Scientist: The surface in question is a patch of helices, strands and loops on a DNA primase from Paenibacillaceae, and the binder is a nanobody.

Target: MSIYIVVEGKNDRIKLRRLLSSEITILCTFGTLNAVKLECLRDRIHDDEVFLFMDNDSSGKKIRGVLRDAFPDAQHLYTRRGYAGVEGTPDEYLIAQLEKAALDEFIIY

Starting binder: QVQLQESGGGLVQAGGSLRLSCAASGRTDDIDLMGWFRQAPGKEREFVAAVTWSGRSTYNADSVKGRFTISRDNAKNTVSLQMNSLKPEDTAVYYCAAGDLDLNPDGEDNYWGQGTQVTVSS

Co-folded model of the target and the binder:
Amino acid sequence: MSIYIVVEGKNDRIKLRRLLSSEITILCTFGTLNAVKLECLRDRIHDDEVFLFMDNDSSGKKIRGVLRDAFPDAQHLYTRRGYAGVEGTPDEYLIAQLEKAALDEFIIY
Amino acid sequence: QVQLQESGGGLVQAGGSLRLSCAASGRTDDIDLMGWFRQAPGKEREFVAAVTWSGRSTYNADSVKGRFTISRDNAKNTVSLQMNSLKPEDTAVYYCAAGDLDLNPDGEDNYWGQGTQVTVSS
């Protein structure tokens, strides 16, 4: 079984990739979701474990809402309001969120 | 980084068939969508076909529906395009493309091959 984290952009993925082992697959939405993007996500993730790590702003809330409907069992991770998304969140804060999600065995300290 | 290498292009008579192949290497686990674009002289690069990571969902441009079949083999990290009933209008350089959830040719950091020439003669 694979474990997926979904983020908004490539820079978010780059940031998290540095903190997580290669066993975690990180996927990007690149903004507003459409039918093709959703099909790609459903095709890749299927019934595997997925964590939604969207920015804590209005754009991220919209994307998270669509993904919650598509993946009702997904777990949700959040950045702190005031940081510039996942990309702009300090490593220590990201690690704490990942630990709260029980992903600590995949973290590269 | 993902590297893409196309093969299988060439010269074929109208009504004939060709099979293009694209080998991917590098961090291919981050690639959700793979596909083909083409560019004829003096024209914009245009979408041809795409396939999702599992190979279950495919998308085709209207101009090639029923004639071209895209397939994907993740064990070999390849995507293939079977082109049947070829027309002179299919003459173009064909580019393999790989990317996240969107293969937008403009302003996106998609990965591209160098291209392979397909020429369909009358």
């Amino acid at each position: 079984m694979s474990i997926y984290i979904v983020v908004e952009g490539k820079n978010d993925r780059i940031k998290l990739r540095r903190l997580l082992s290669s066993e975690i697959t990180i996927l990007c939405t690149f903004g507003t979701l459409n039918a093709v993007k959703l099909e790609c996500l459903r095709d890749r993730i299927h019934d595997d474990e997925v964590f939604l790590f969207m920015d804590n702003d209005s754009s991220g809330k919209k994307i998270r809402g669509v993904l919650r409907d598509a993946f009702p069992d997904a777990q949700h991770l959040y950045t702190r309001r005031g940081y510039a998304g996942v990309e702009g969140t300090p490593d220590e804060y990201l690690i704490a969120q990942l630990e709260k999600a029980a992903l600590d065995e995949f973290i590269i300290y | 980084q993902v590297q893409l290498q196309e093969s299988g292009g060439g010269l074929v008579q109208a009504g004939g068939s060709l099979r293009l192949s694209c080998a991917a290497s590098g961090r291919t686990d981050d690639i959700d969508l793979m596909g083909w674009f083409r560019q004829a002289p003096g024209k914009e690069r245009e979408f041809v076909a795409a396939v999702t990571w599992s190979g279950r969902s495919t998308y085709n441009a209207d101009s090639v529906k029923g004639r071209f079949t895209i397939s994907r083999d993740n064990a070999k990290n390849t995507v293939s395009l079977q082109m049947n009933s070829l027309k002179p209008e299919d003459t173009a350089v064909y580019y393999c493309a790989a990317g996240d959830l969107d293969l937008n040719p403009d302003g996106e950091d998609n990965y591209w091959g160098q291209g392979t020439q397909v020429t369909v003669s009358s």

Colleague: Numbering is sequential along each chain. Structures and outcomes alike are computed, by comparing predicted interfaces, rather than measured.

Scientist: The starting binder has no reliable pose, so its Arg27 and Thr52 have no known partners. Would R27T with T52L make the complex more or less stable?

Colleague: Less stable, by prediction. The pose stays uncertain, so contacts offer no explanation.

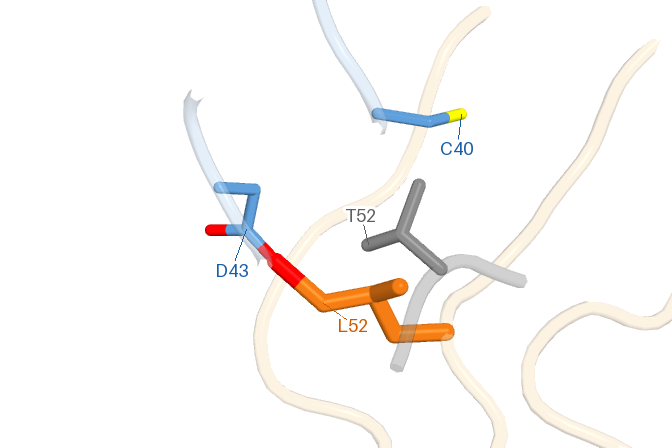
T52L near target Cys40 and Asp43, with the old side chain gray, the new one orange and target residues blue. Throughout, dashed lines are the polar contacts of just the one model drawn; the description keeps to bonds found in a majority of the models.

Scientist: Does T52L alone, in CDR2, lose affinity?

Colleague: Yes, predicted affinity is lost, again without a trustworthy pose. Leucine may be too bulky, or threonine's hydroxyl may matter.

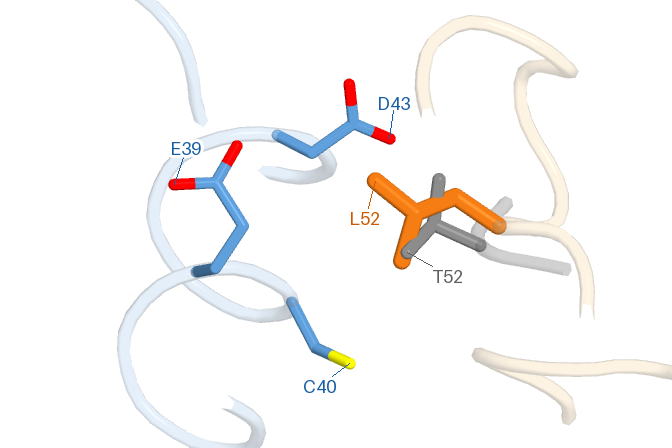
T52L near target Glu39, Cys40 and Asp43.

Scientist: Evaluate L101G, at a CDR3 leucine with no established contacts.

Colleague: Equivalent, as modelled. Gly101 only grazes target Lys37, and the starting binder remains the incumbent.

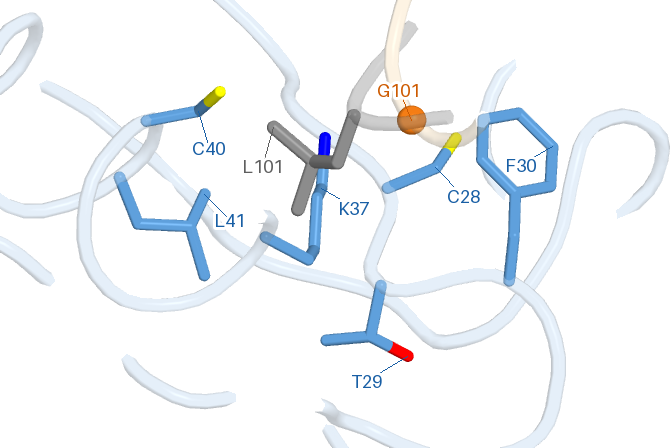
L101G near target Phe30, Lys37 and Leu41.

Scientist: Ser54 in CDR2 also lacks a defined partner. What does S54R do to stability?

Colleague: The predicted complex is far more stable, and this becomes the incumbent. Arg54 forms a salt bridge with target Asp48, rests against Asp43 and His46, and hydrogen-bonds to the backbone of Asp43 and Arg44. A long, positive side chain probably anchors the loop at this acidic spot.

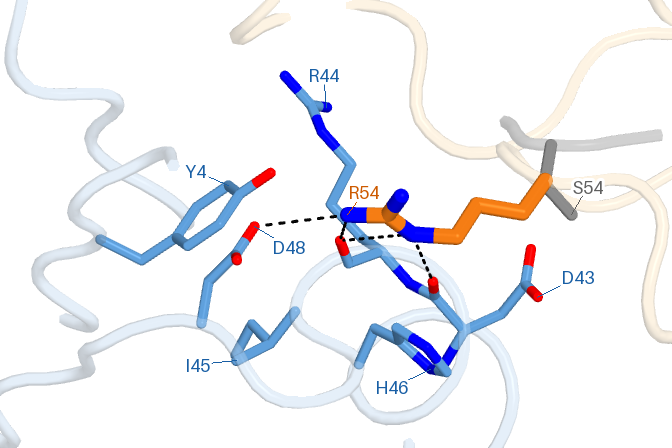
S54R near target Asp43, Arg44, His46 and Asp48.

Scientist: Binder Asp100 pairs with target Arg13 and packs against Phe30. Does D100E lose affinity?

Colleague: No, it gains predicted affinity and is carried forward. Glu100 keeps both contacts, and binder Leu101 now meets Phe30 too. The extra methylene may let the loop settle while preserving the salt bridge.

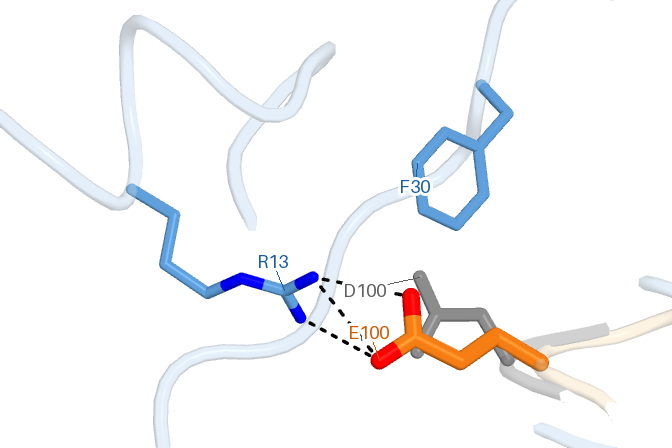
D100E near target Arg13 and Phe30.

Scientist: Evaluate S57N with D102V. Binder Ser57 hydrogen-bonds to target Glu39, while Asp102 has no steady partner.

Colleague: A far worse binder, by prediction. Asn57 only brushes Glu39 and Asp43, and Val102 lies against target Phe30 and Lys37. Binder Leu101 trades Phe30 for Cys40, and Gly55 loses its backbone bond to target Asp43. Both loops seem disturbed, but neither mutation can be singled out.

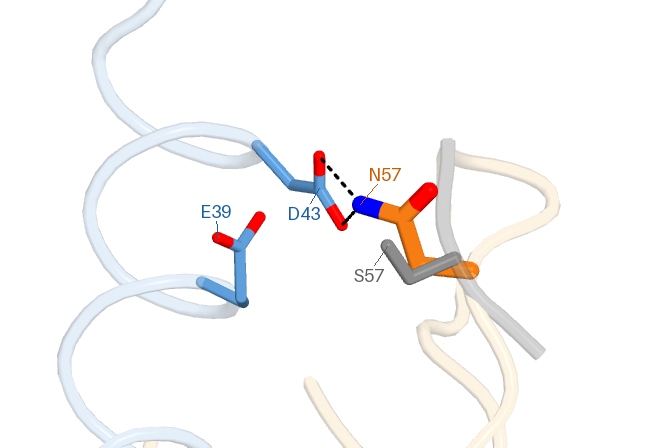
S57N near target Glu39 and Asp43.

Scientist: Binder Leu33 in CDR1 rests on target Cys40, and Asn104 makes no lasting contact. Would L33I with N104S raise or lower stability?

Colleague: The modelled complex is much less stable. Ile33 leaves Cys40 and just grazes target Val36, while Ser104 finds no partner. Lost packing or a changed CDR3 shape could be responsible.

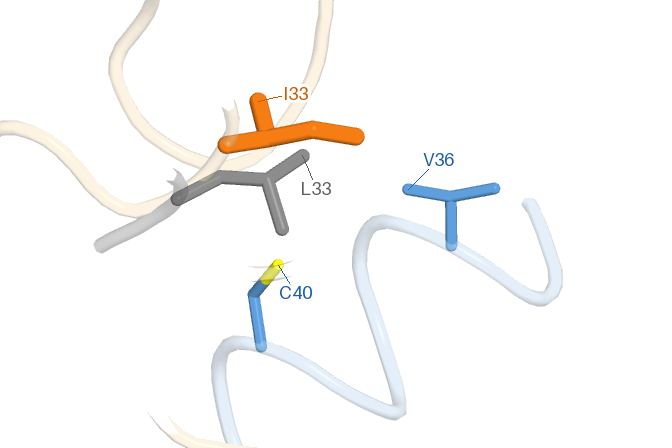
L33I near target Val36 and Cys40.

Scientist: From those same Leu33 and Asp102 positions, does L33I with D102V lose affinity?

Colleague: Yes, the predicted loss is large. Ile33 hardly reaches target Val36 and Cys40, and Val102 packs against Lys37. Binder Thr52 and Trp53 lose their bonds to target Asp43, and binder Arg54 comes near the like charge of target Arg44. New bonds to target Glu39 apparently cannot compensate.

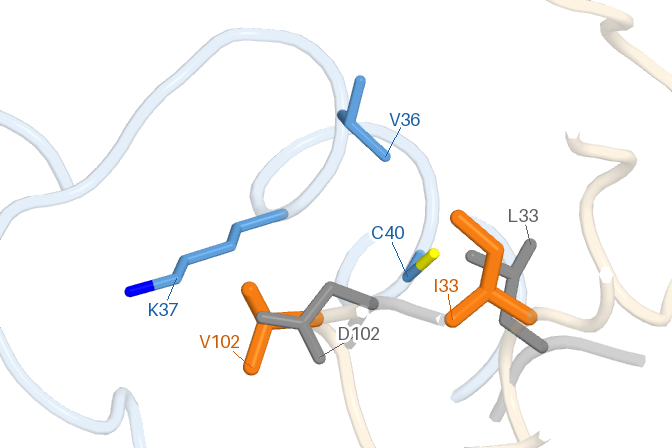
L33I and D102V near target Val36, Lys37 and Cys40.

Scientist: Evaluate D32N with S57N. Binder Asp32 has a salt bridge to target Arg44, and Ser57 still bonds to Glu39.

Colleague: A better binder in the prediction, and the new incumbent. Asn32 hydrogen-bonds to Arg44 and packs against it. Asn57 rests on Glu39, which gains a hydrogen bond from binder Tyr59. A neutral amide seems adequate beside Arg44, though the credit belongs to the pair.

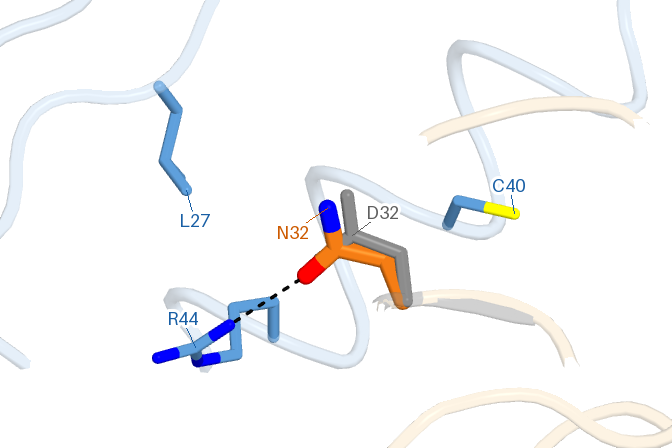
D32N near target Leu27, Cys40 and Arg44.

Scientist: Leu33 still sits on target Cys40. With L33I alone, is the complex more or less stable?

Colleague: About equally stable, as computed, so the incumbent stays. Ile33 keeps Cys40, although binder Tyr59 and Leu101 slip off target Val36 and Phe30. That casts suspicion on N104S and D102V in the earlier pairs, but the background has changed since.

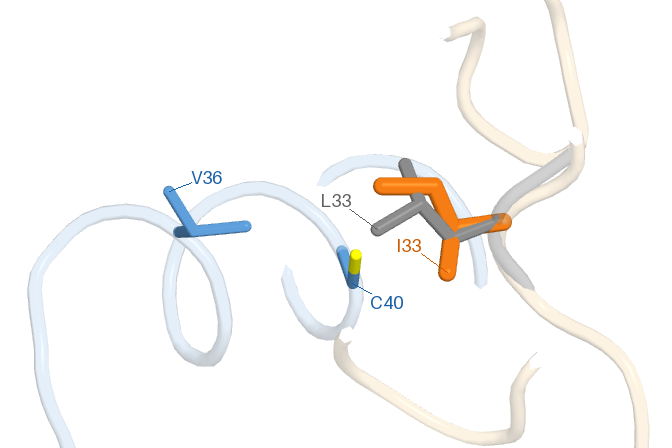
L33I near target Val36 and Cys40.

Scientist: Binder Arg54 engages target Asp43, Arg44, His46 and Asp48. Does R54D lose affinity?

Colleague: Yes, predicted affinity falls sharply. Asp54 bonds to His46 and keeps a backbone bond to Asp43, but loses the Asp48 salt bridge and puts a negative charge beside Asp43. Binder Arg56 steps in at Asp43 and His46, seemingly without making up for the charge reversal.

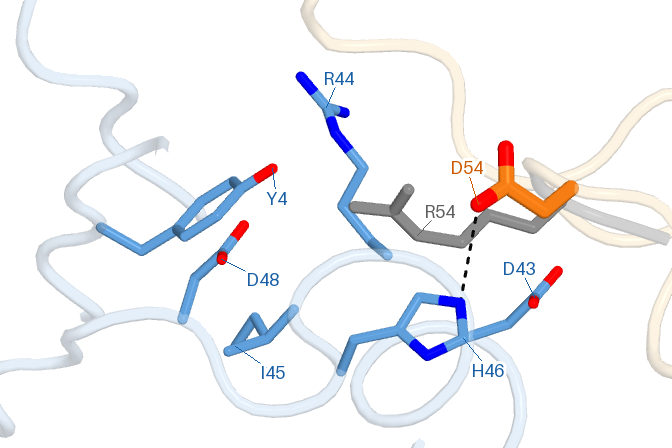
R54D near target Asp43, His46 and Asp48.

Scientist: Evaluate R54S with Y59F. That replaces the same arginine, plus a tyrosine that touches target Val36 and bonds to Glu39.

Colleague: A worse binder, as predicted. Ser54 bonds to Asp43 but no longer reaches His46 or Asp48. Phe59 packs against Val36 and Glu39, with no hydroxyl for a hydrogen bond. Either loss could contribute.

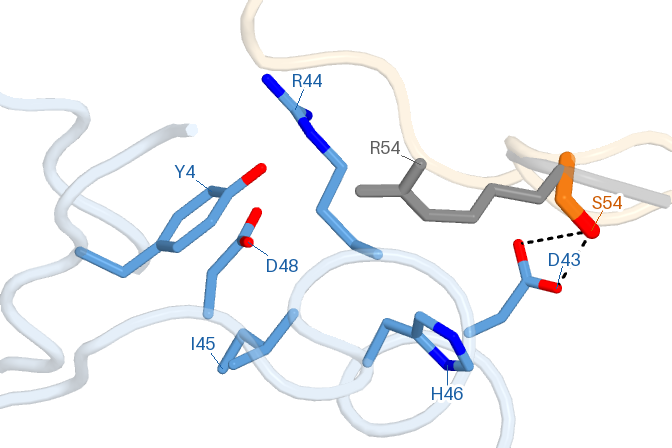
R54S near target Asp43, His46 and Asp48.

Scientist: Binder Asp29 bonds to target Arg44 through its backbone. How would D29M affect stability?

Colleague: The complex is expected to be about equally stable. Met29 keeps that bond, which presumably depends little on the side chain. The incumbent stands.

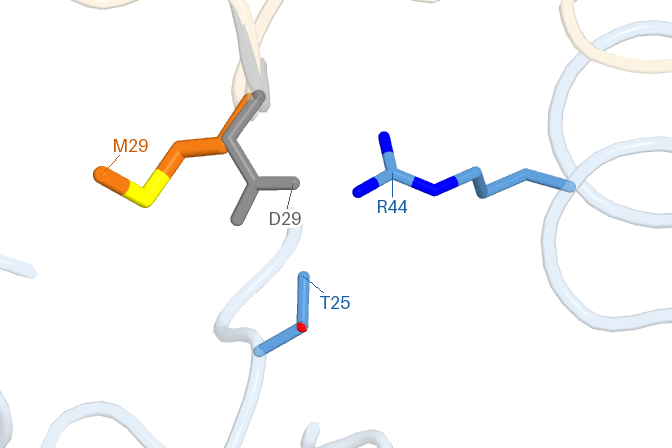
D29M near target Thr25 and Arg44.

Scientist: Binder Trp53 lies against target Arg44 and makes a backbone bond to Asp43. Does W53H lose affinity?

Colleague: No, predicted affinity is preserved, though the incumbent stays. His53 keeps both contacts, while binder Gly55 loses its bond to Asp43. A smaller ring appears sufficient.

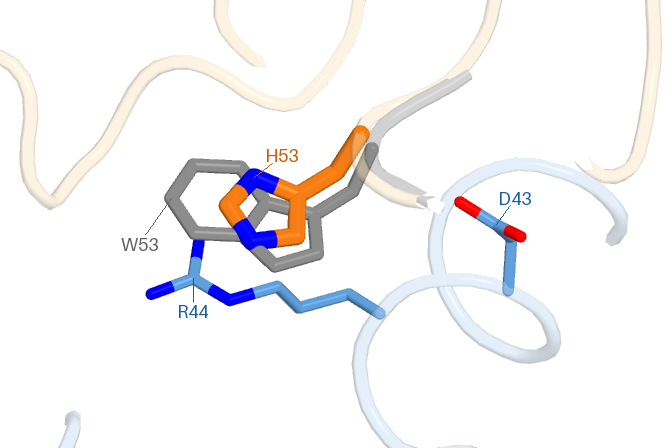
W53H near target Asp43 and Arg44.

Scientist: Evaluate R54P with E100D, changing the binder's partners for target Asp48 and Arg13.

Colleague: A far worse binder by prediction, with no dependable pose. Proline removes both the charge and a backbone hydrogen-bond donor, and aspartate undoes an earlier gain. Their shares cannot be separated.

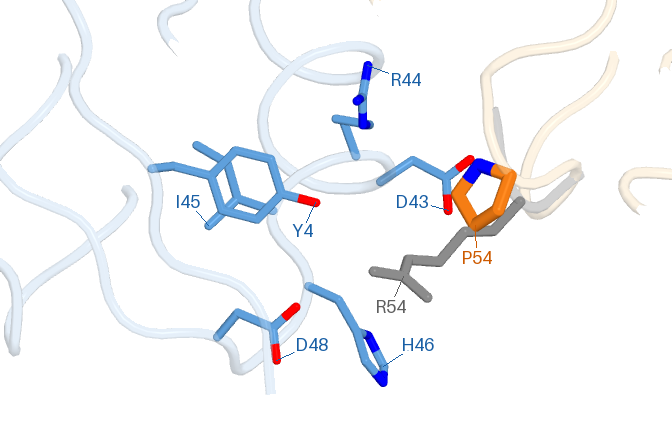
R54P, laid onto the earlier design's pose, near target Asp43, His46 and Asp48.

Scientist: Binder Asp109 forms a salt bridge with target Lys10. Would D109T make the complex more or less stable?

Colleague: About equally stable in the model, so it is not kept. Thr109 scarcely reaches Lys10, and binder Leu101 leaves target Phe30. That salt bridge probably adds little.

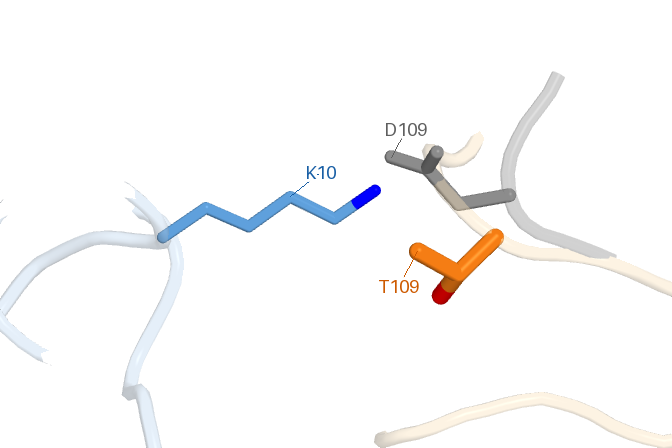
D109T near target Lys10.

Scientist: Which design is best overall?

Colleague: The one carrying D32N, S54R, S57N and D100E. It is predicted to bind far better than the start, with a confidently modelled interface.

Final binder: QVQLQESGGGLVQAGGSLRLSCAASGRTDDINLMGWFRQAPGKEREFVAAVTWRGRNTYNADSVKGRFTISRDNAKNTVSLQMNSLKPEDTAVYYCAAGELDLNPDGEDNYWGQGTQVTVSS

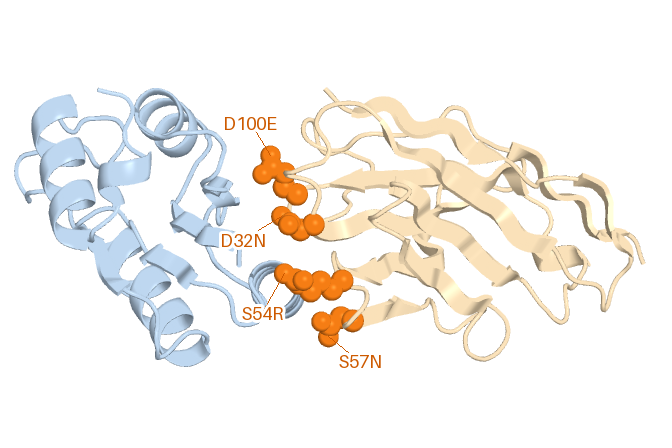
The final complex, with the target pale blue, the binder pale orange and side chains that differ from the start as orange spheres.

Scientist: What does this target want from a binder?

Colleague: Above all, the predictions favor a long, positive side chain at binder position 54, reaching target His46 and Asp48 while CDR2 grips Asp43 through Thr52 and several backbone bonds. They prefer glutamate to aspartate at binder position 100, facing target Arg13 and Phe30, with binder Asp30 also pairing with target Arg13 and Arg17.

Asparagines at binder positions 32 and 57 are favored together, against target Arg44 and Glu39. Aliphatic binder side chains cover the nonpolar stretch, with Leu33 on target Cys40 and Leu101 on target Thr29, Phe30 and Leu41. Binder positions 29, 53 and 109 tolerate the replacements tried.

The predictions argue against an acid at binder position 54 and leucine at 52. Serine or proline at 54, Y59F, D102V and N104S also call for caution, though these replacements are seen only in paired mutations.